User: How can a nanobody grip a surface that mixes oily aromatic rings with polar, largely loop-borne asparagines and threonines? The site is on endoglucanase I from Rhynchosporium.

Target: MPIKIQDLQHINIEMQWTYGLGSEPAVSTNVSDLIRYNVNTNVAIDMFLDDAQENSESSTQAKFEIMVWFASWGNNTFPIGFGNTTVSTYVLNGTTFNLYVGQNSNKQEVFTWLATNQTETFVGDITPLLSEITTMGNTSYPTGSTYLGHLSLGSEAFSANTSVIFTVPTLSLDIQGQPK

Starting nanobody: QVQLQESGGGLVQAGGSLRLSCAASGGNIIDYAMAWFRQAPGKAREFAAGIIWFNDYTDYEDSVKGRFTISRDNAKNTMYLQMNSLKPEDTAVYYCAAVLAFLVDDFADEDDYNYWGKGTQVTVSS

The predicted pose of the binder on its target:
């Protein structure tokens, strides 16, 4: 169900991941292997939002996209707006995130929180990354009354010269909001 | 404006090791690709090693692969080049260079880089 940003109590995530080649789950990510086969990919949360509740449920109709990139590999894997002045920085559970803003090919405004230290795990409540955007005073940004209608966790594989496998041995997602 | 300063050059015997440092200031270095280039006397400047800062993607010129290791330290805004098993042909002035990472098509294309250090001399004696 869509939930207004101001009504979110938490979006708690516990996630562990690895990236490997072929079809066998990797015990840990071998970056040299990913480089050798030109793998361009990320590990991210992808959220779609709109002031209209119905539009927020559609990844193509939503006005806003908020992403959290926990990891990225490759020489051609960049968030939209990368290279522009970083809009904001936020430290969440010891991880520093830089915010980049730009527009994708669907004309959606894309907000990407990029982790500055790559890891194979994340534990925490990401709600502050949404609420921080609403407090920046830009009238074209989401507000507390904007609906979060779509959320996915995973990996965007942009290119690879071989088969890849994204493995998530631990995943817990708990979204809590009010009012009911 | 990014400013780059190399250090760690010097004289070393063949088979030895040396670590170069490139301290970066004046910008948000996480957005950058960085590289080491080298220029031997009377020769064109050539690529040695490159890195994309935020995701640690690395690439090496074939003649140094396996002997040189590029790395970076986010806390110190410093890129390193660890040079092992040094040979007399590694004698050169080593430069660090930087450019916004999304602008790099080929690490080896020195014309892509907007910011350069002044260089540090590495001399490998036989």
């Amino acid at each position: 169900m869509p939930i207004k940003i101001q009504d979110l109590q938490h979006i708690n995530i516990e996630m562990q991941w690895t990236y490997g080649l072929g079809s066998e789950p990797a015990v840990s990510t071998n970056v040299s292997d990913l480089i050798r086969y030109n793998v361009n990919t990320n590990v991210a949360i992808d959220m779609f939002l709109d002031d209209a509740q119905e539009n927020s449920e559609s990844s193509t109709q939503a006005k806003f996209e908020i992403m959290v990139w926990f990891a990225s590999w490759g020489n051609n894997t960049f968030p939209i707006g990368f290279g522009n002045t970083t809009v904001s920085t936020y430290v969440l559970n010891g991880t520093t995130f830089n915010l980049y803003v730009g527009q994708n090919s669907n004309k959606q405004e894309v907000f990407t929180w990029l982790a500055t230290n790559q890891t194979e795990t994340f534990v925490g409540d990401i709600t502050p990354l949404l609420s921080e955007i609403t407090t920046m005073g830009n009238t074209s940004y989401p507000t507390g009354s904007t609906y979060l209608g779509h959320l996915s966790l995973g990996s965007e594989a942009f290119s690879a010269n071989t088969s890849v496998i994204f493995t998530v041995p631990t995943l817990s997602l708990d979204i809590q909001g009010q009012p009911k | 404006q990014v400013q780059l300063q190399e250090s760690g050059g010097g004289l070393v015997q063949a088979g030895g090791s040396l670590r170069l440092s490139c301290a970066a200031s004046g910008g948000n270095i996480i957005d950058y690709a960085m590289a080491w280039f080298r220029q031997a006397p009377g020769k064109a400047r050539e690529f040695a090693a490159g890195i994309i800062w935020f995701n640690d993607y690395t690439d090496y010129e074939d003649s140094v692969k396996g002997r040189f290791t590029i790395s970076r330290d986010n806390a110190k805004n410093t890129m390193y080049l660890q040079m092992n098993s040094l040979k007399p042909e590694d004698t050169a002035v080593y430069y660090c260079a930087a450019v916004l990472a999304f602008l790099v098509d080929d690490f080896a294309d020195e014309d892509d880089y907007n910011y350069w250090g002044k260089g540090t001399q590495v001399t490998v004696s036989s």

Advisor: It has to cover nonpolar surface while leaving buried polar groups a hydrogen-bond partner. All structures here are computed, as is every verdict on whether a mutation strengthens, weakens or maintains binding. Numbering is sequential along each chain, not by an antibody scheme. Mutations are always in the nanobody, and the residues it touches are the target's.

User: What does Asn28Tyr/Phe54Leu/Ala101Ser do?

Advisor: In CDR1, Asn28 hydrogen-bonds to target Thr86. Phe54 in CDR2 lies against Phe78, Phe82 and Leu114, and Ala101 in CDR3 meets Phe78. Computed binding goes down. Ser101 keeps its contact, but Tyr28 merely rests on Thr86, Leu54 misses Phe82, and hydrogen bonds to target Thr116 and Gln118 disappear. Any of these losses could contribute.

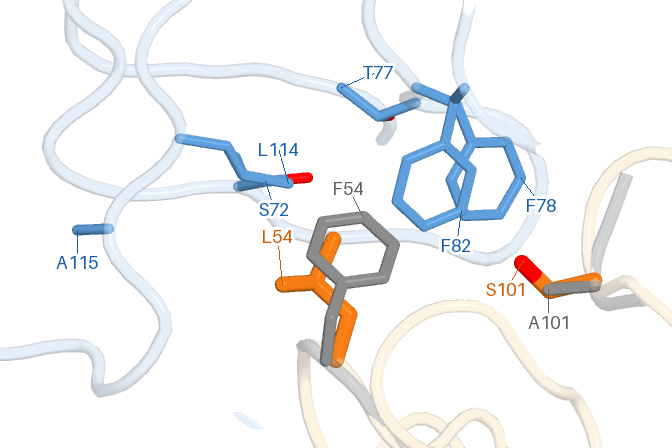
Phe54Leu/Ala101Ser near target Phe78, Phe82 and Leu114, with old side chains gray, new ones orange and target residues blue. Each close-up shows one of several predicted models, with close polar atoms joined by dashes; the text follows the consensus of the predictions, so the two can differ.

User: And Ala101Ser/Phe102Tyr?

Advisor: Both original residues touch target Phe78, and Phe102 also reaches Phe82 and Gly83. The mutant comes out behind in the prediction. Tyr102 loses Phe82, and the added hydroxyls may suit this nonpolar patch poorly.

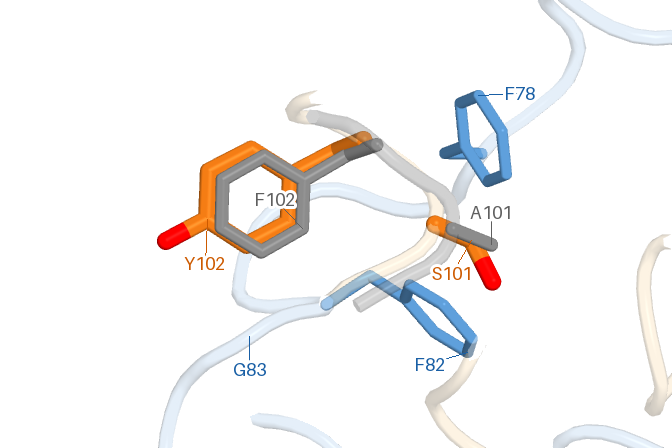
Ala101Ser/Phe102Tyr beside target Phe78, Phe82 and Gly83.

User: What about Asn55Arg/Leu100Pro?

Advisor: Asn55 in CDR2 hydrogen-bonds to the target's Gly74 backbone and, through its own backbone, to Gln118. Leu100 in CDR3 grazes Gly83. The predicted loss is large, and the nanobody cannot be placed reliably. Arginine's bulk or proline's backbone restriction might be responsible.

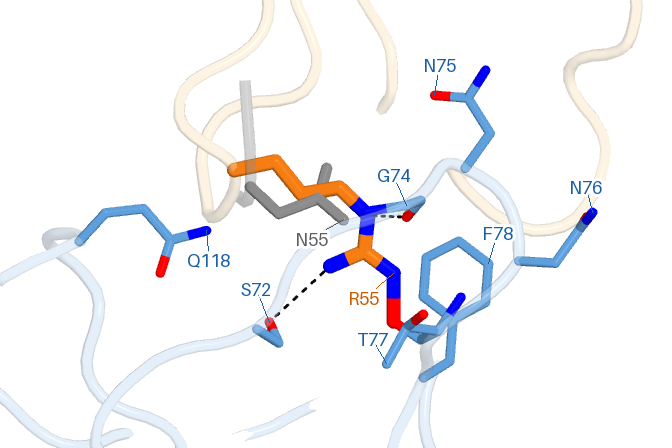
Asn55Arg near target Gly74, Asn75 and Gln118.

User: How does Asp31Glu/Phe54Trp/Leu100Lys fare?

Advisor: Asp31 in CDR1 touches and hydrogen-bonds to target Tyr100, Phe54 covers Phe78, Phe82 and Leu114, and the nanobody's Leu100 skims Gly83. The combination is computed to be unfavorable. Glu31 adds Phe82 and a bond to Thr86, and Trp54 adds Trp69, Ser72 and Thr77. However, nanobody Ile52 loses Phe78 and Phe102 loses Phe82, so the larger side chains may displace their neighbors.

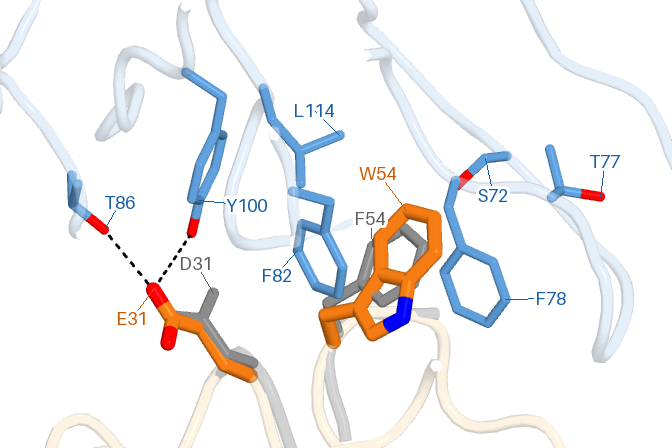
Asp31Glu/Phe54Trp among target Phe78, Phe82, Thr86 and Tyr100.

User: Ile30Ala/Tyr57Asp?

Advisor: Ile30 in CDR1 rests on target Thr116, and Tyr57 in CDR2 spans Ile35, Gly74 and Asn75. Computed binding goes down sharply, with no dependable bound structure. Both mutations remove nonpolar surface, a plausible cause.

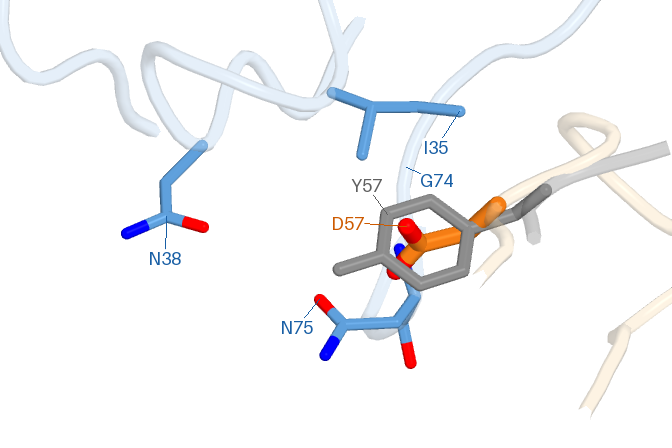
Tyr57Asp overlaid on the baseline pose, near target Ile35, Gly74 and Asn75.

User: What happens with Ile30Phe/Leu100Gly?

Advisor: Ile30 contacts target Thr116, while Leu100 only brushes Gly83. This is a predicted gain, and it replaces the starting design as the baseline. Phe30 reaches Leu114 as well as Thr116, and Gly100 has no lasting contact. Hydrogen bonds to Thr86, Thr116 and Gln118 are lost, so the ring's packing may outweigh them, though glycine's effect cannot be separated.

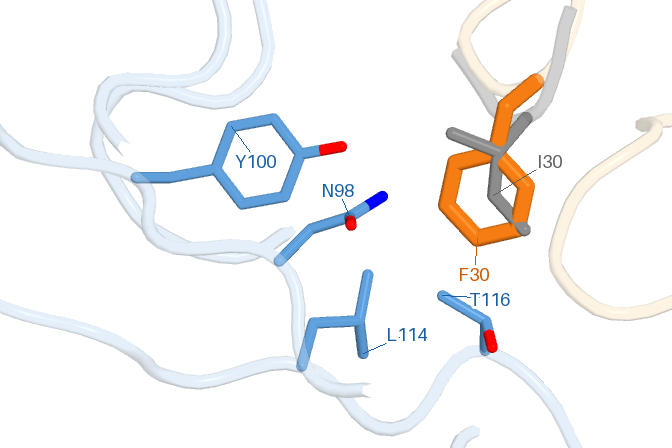
Ile30Phe beside target Leu114 and Thr116.

User: And Asp31Met/Phe102Pro?

Advisor: In this baseline, Asp31 touches target Phe82 and Tyr100, hydrogen-bonding to the latter, and Phe102 touches Phe78. The mutant comes out far behind in the prediction. Pro102 keeps Phe78, but Met31 finds no stable partner and the nanobody shifts: Phe30 leaves Leu114 and Thr116 for Gly83 and Tyr100. Perhaps the aspartate helps hold this baseline in position.

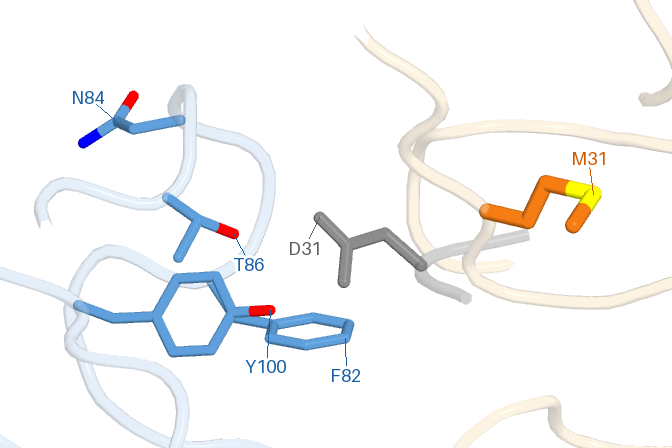
Asp31Met near target Phe82 and Tyr100.

User: What about Phe54His/Phe102Pro?

Advisor: Phe54 sits against target Ser72, Phe78, Phe82 and Leu114, and Phe102 against Phe78. Computed binding goes up, and both mutations join the baseline. His54 retains Phe78, Phe82 and Leu114 while hydrogen-bonding to the Thr77 backbone, and Pro102 touches both phenylalanines. Histidine probably suits this spot by combining a flat ring with a polar nitrogen, though proline may share the credit.

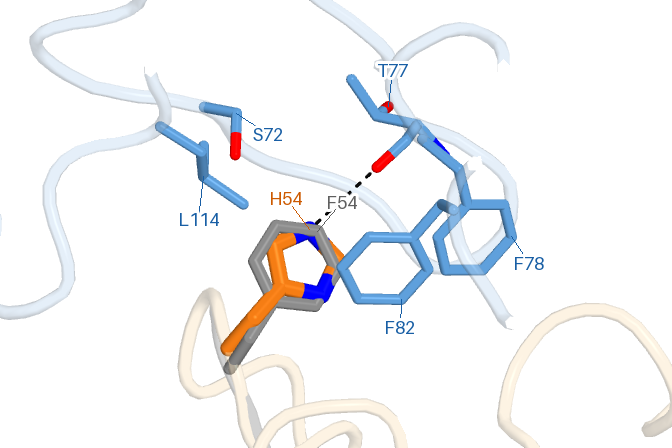
Phe54His among target Thr77, Phe78, Phe82 and Leu114.

User: How does Asn28Asp/Asp31Met/Gly100Leu do?

Advisor: Asn28 and Gly100 have no persistent contacts, while Asp31 touches target Phe82 and bonds to Tyr100. The set is computed to be favorable and becomes the baseline. Asp28 hydrogen-bonds to Thr86, Met31 lies along Phe82, Gly83, Asn84 and Tyr100, and the restored Leu100 grazes Gly83. Nanobody Phe30 also gains Phe82. Methionine found no partner earlier, so its fit seems to depend on the surrounding residues.

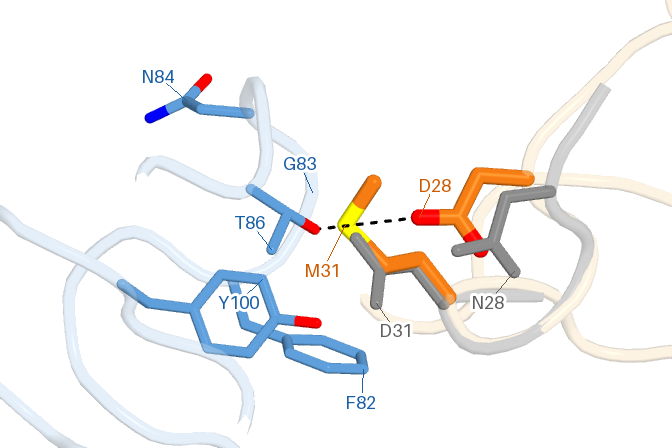
Asn28Asp/Asp31Met near target Phe82, Asn84, Thr86 and Tyr100.

User: Phe30Ile/Tyr57Leu/Ala101Ser?

Advisor: Phe30 now covers target Phe82, Leu114 and Thr116, Tyr57 spans Ile35, Gly74 and Asn75, and Ala101 meets Phe78. A large predicted loss follows. No trustworthy pose emerges, so blaming the missing aromatic rings is only an inference.

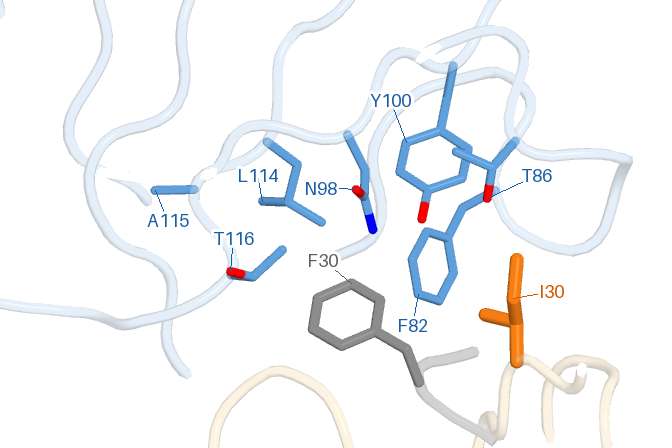
Phe30Ile overlaid on the baseline pose, near target Phe82, Leu114 and Thr116.

User: What does Phe30Leu/Tyr57Ser do?

Advisor: Phe30 bridges target Phe82, Leu114 and Thr116, and Tyr57 extends across Gly74 and Asn75 to Ile35. Computed binding goes down steeply. Leu30 keeps only Thr116 and Ser57 loses Ile35, suggesting that the smaller side chains fall short of their hydrophobic partners.

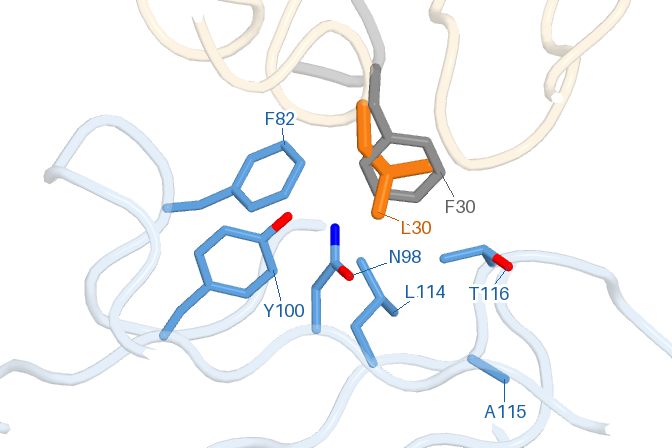
Phe30Leu beside target Phe82, Leu114 and Thr116.

User: And His54Trp/Tyr57Ala?

Advisor: His54 bonds to the target's Thr77 backbone beside the phenylalanines, and Tyr57 covers Ile35, Gly74 and Asn75. The pair is computed to be strongly unfavorable. Trp54 keeps the nonpolar contacts and adds Ser72 but lacks the hydrogen bond, while Ala57 loses Ile35. Either loss could matter.

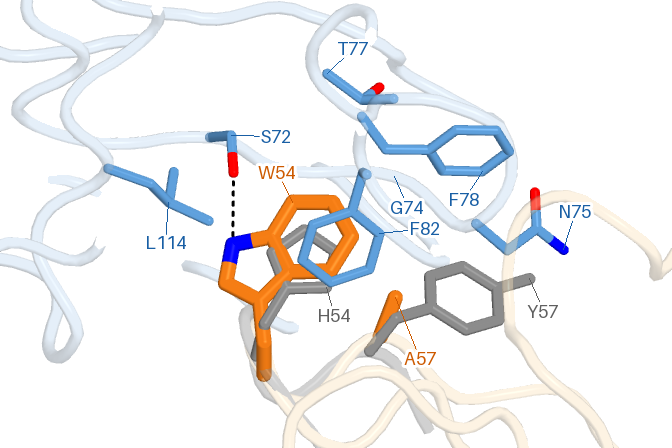
His54Trp/Tyr57Ala near target Gly74, Asn75, Thr77 and Phe78.

User: What about Phe30Tyr/Tyr57Leu?

Advisor: Phe30 rests on target Phe82, Leu114 and Thr116, and Tyr57 on Ile35, Gly74 and Asn75. In the prediction, this mutant comes out far behind. Its placement is too uncertain for contacts to explain why.

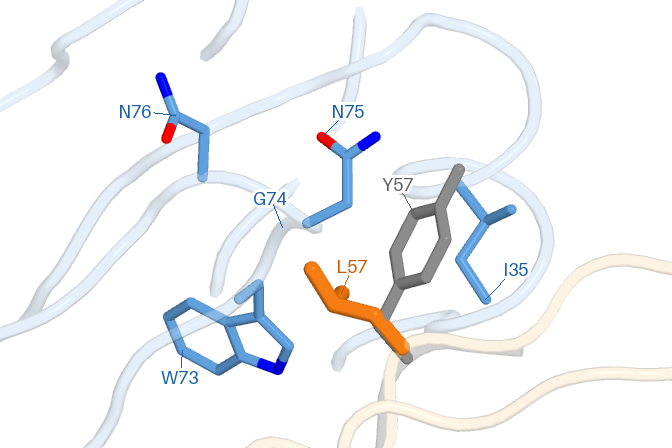
Tyr57Leu overlaid on the baseline pose, near target Ile35, Gly74 and Asn75.

User: Phe30Arg/Ala101Val?

Advisor: Phe30 contacts target Phe82, Leu114 and Thr116, and Ala101 contacts Phe78. The result is a large predicted loss. Arg30 only skims Phe82, Asn98 and Thr116. Val101 adds Phe82, but nanobody Ile52 loses Phe78. A flexible, charged chain probably replaces the ring poorly, and valine may crowd the patch.

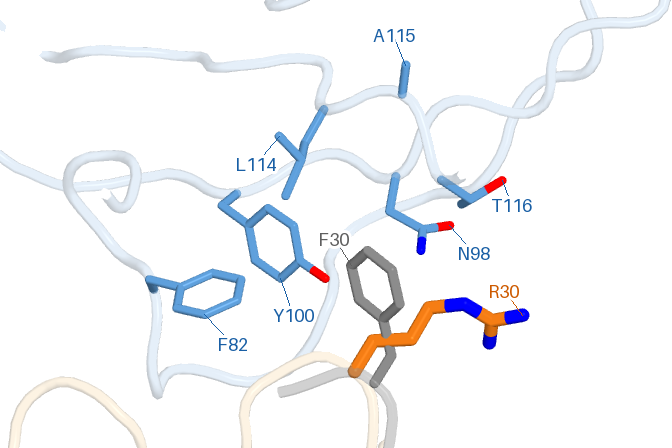
Phe30Arg near target Phe82, Asn98 and Thr116.

User: How does Met31Ser/Asn55Thr/Tyr57Leu fare?

Advisor: Met31 lines target Phe82, Gly83, Asn84 and Tyr100, Asn55 bonds to the Gly74 backbone, and Tyr57 spans Ile35, Gly74 and Asn75. Computed binding goes far down. Ser31 retains only Phe82, and nanobody Ile52 loses Phe78. Thr55 keeps the bond and adds packing, and Leu57 keeps tyrosine's partners. Lost methionine packing is a plausible cause, though leucine may also fit less closely.

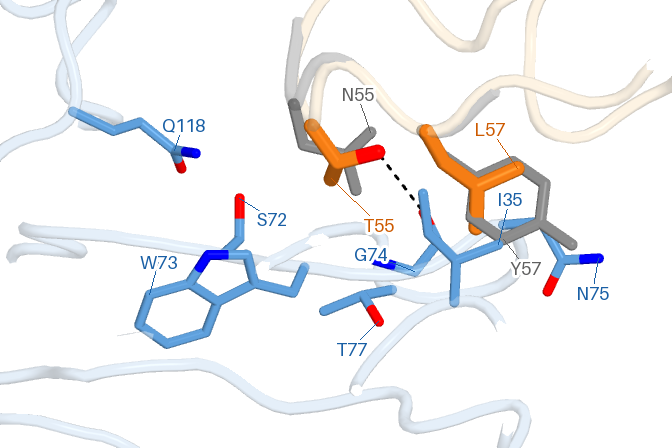
Asn55Thr/Tyr57Leu beside target Ile35, Trp73, Gly74 and Asn75.

User: And Tyr57Phe/Ala101Ser?

Advisor: Tyr57 lies on target Ile35, Gly74 and Asn75, and Ala101 on Phe78. This is computed to be highly unfavorable, with no reliable pose. Only a hydroxyl is removed at one position and added at the other, and the baseline contacts do not explain so large an effect.

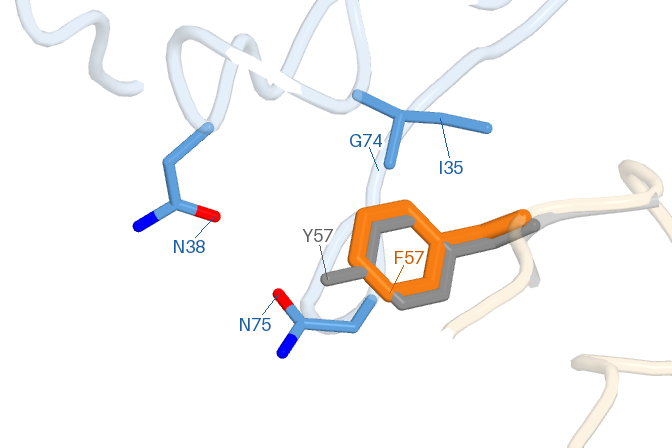
Tyr57Phe near target Ile35, Asn38, Gly74 and Asn75.

User: Which design is best overall?

Advisor: Asn28Asp/Ile30Phe/Asp31Met/Phe54His/Phe102Pro comes out far ahead of the start in the prediction, with a confidently modelled interface.

Its sequence: QVQLQESGGGLVQAGGSLRLSCAASGGDIFMYAMAWFRQAPGKAREFAAGIIWHNDYTDYEDSVKGRFTISRDNAKNTMYLQMNSLKPEDTAVYYCAAVLAPLVDDFADEDDYNYWGKGTQVTVSS

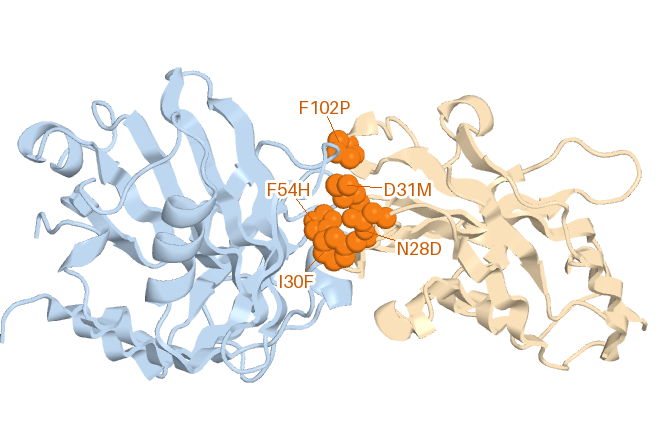
The final complex, with the target pale blue, the nanobody pale orange and side chains that differ from the start as orange spheres.

User: What does this target want from a binder?

Advisor: The predictions favor close coverage of target Phe78, Phe82 and Leu114. On the nanobody, that means a phenyl ring at position 30, flexible, nonpolar methionine at 31, Ile52 kept against Phe78, and compact alanine and proline at 101 and 102. Met31 and Pro102 appear to depend on context, since together they fared badly in an earlier baseline.

Around that core, the predictions favor hydrogen bonds from His54 and Asn55 to the target backbone at Thr77 and Gly74, and from Asp28 to Thr86, with Tyr57 reaching Ile35. Every mutant replacing Tyr57 shows a large predicted loss, although each carries other mutations too.

They disfavor combinations with smaller or charged residues at 30, serine at 31 or 101, or leucine or tryptophan at 54, as well as added bulk that seems to cost neighbors their contacts. Because the mutations all come in groups, these preferences for individual positions remain inferences.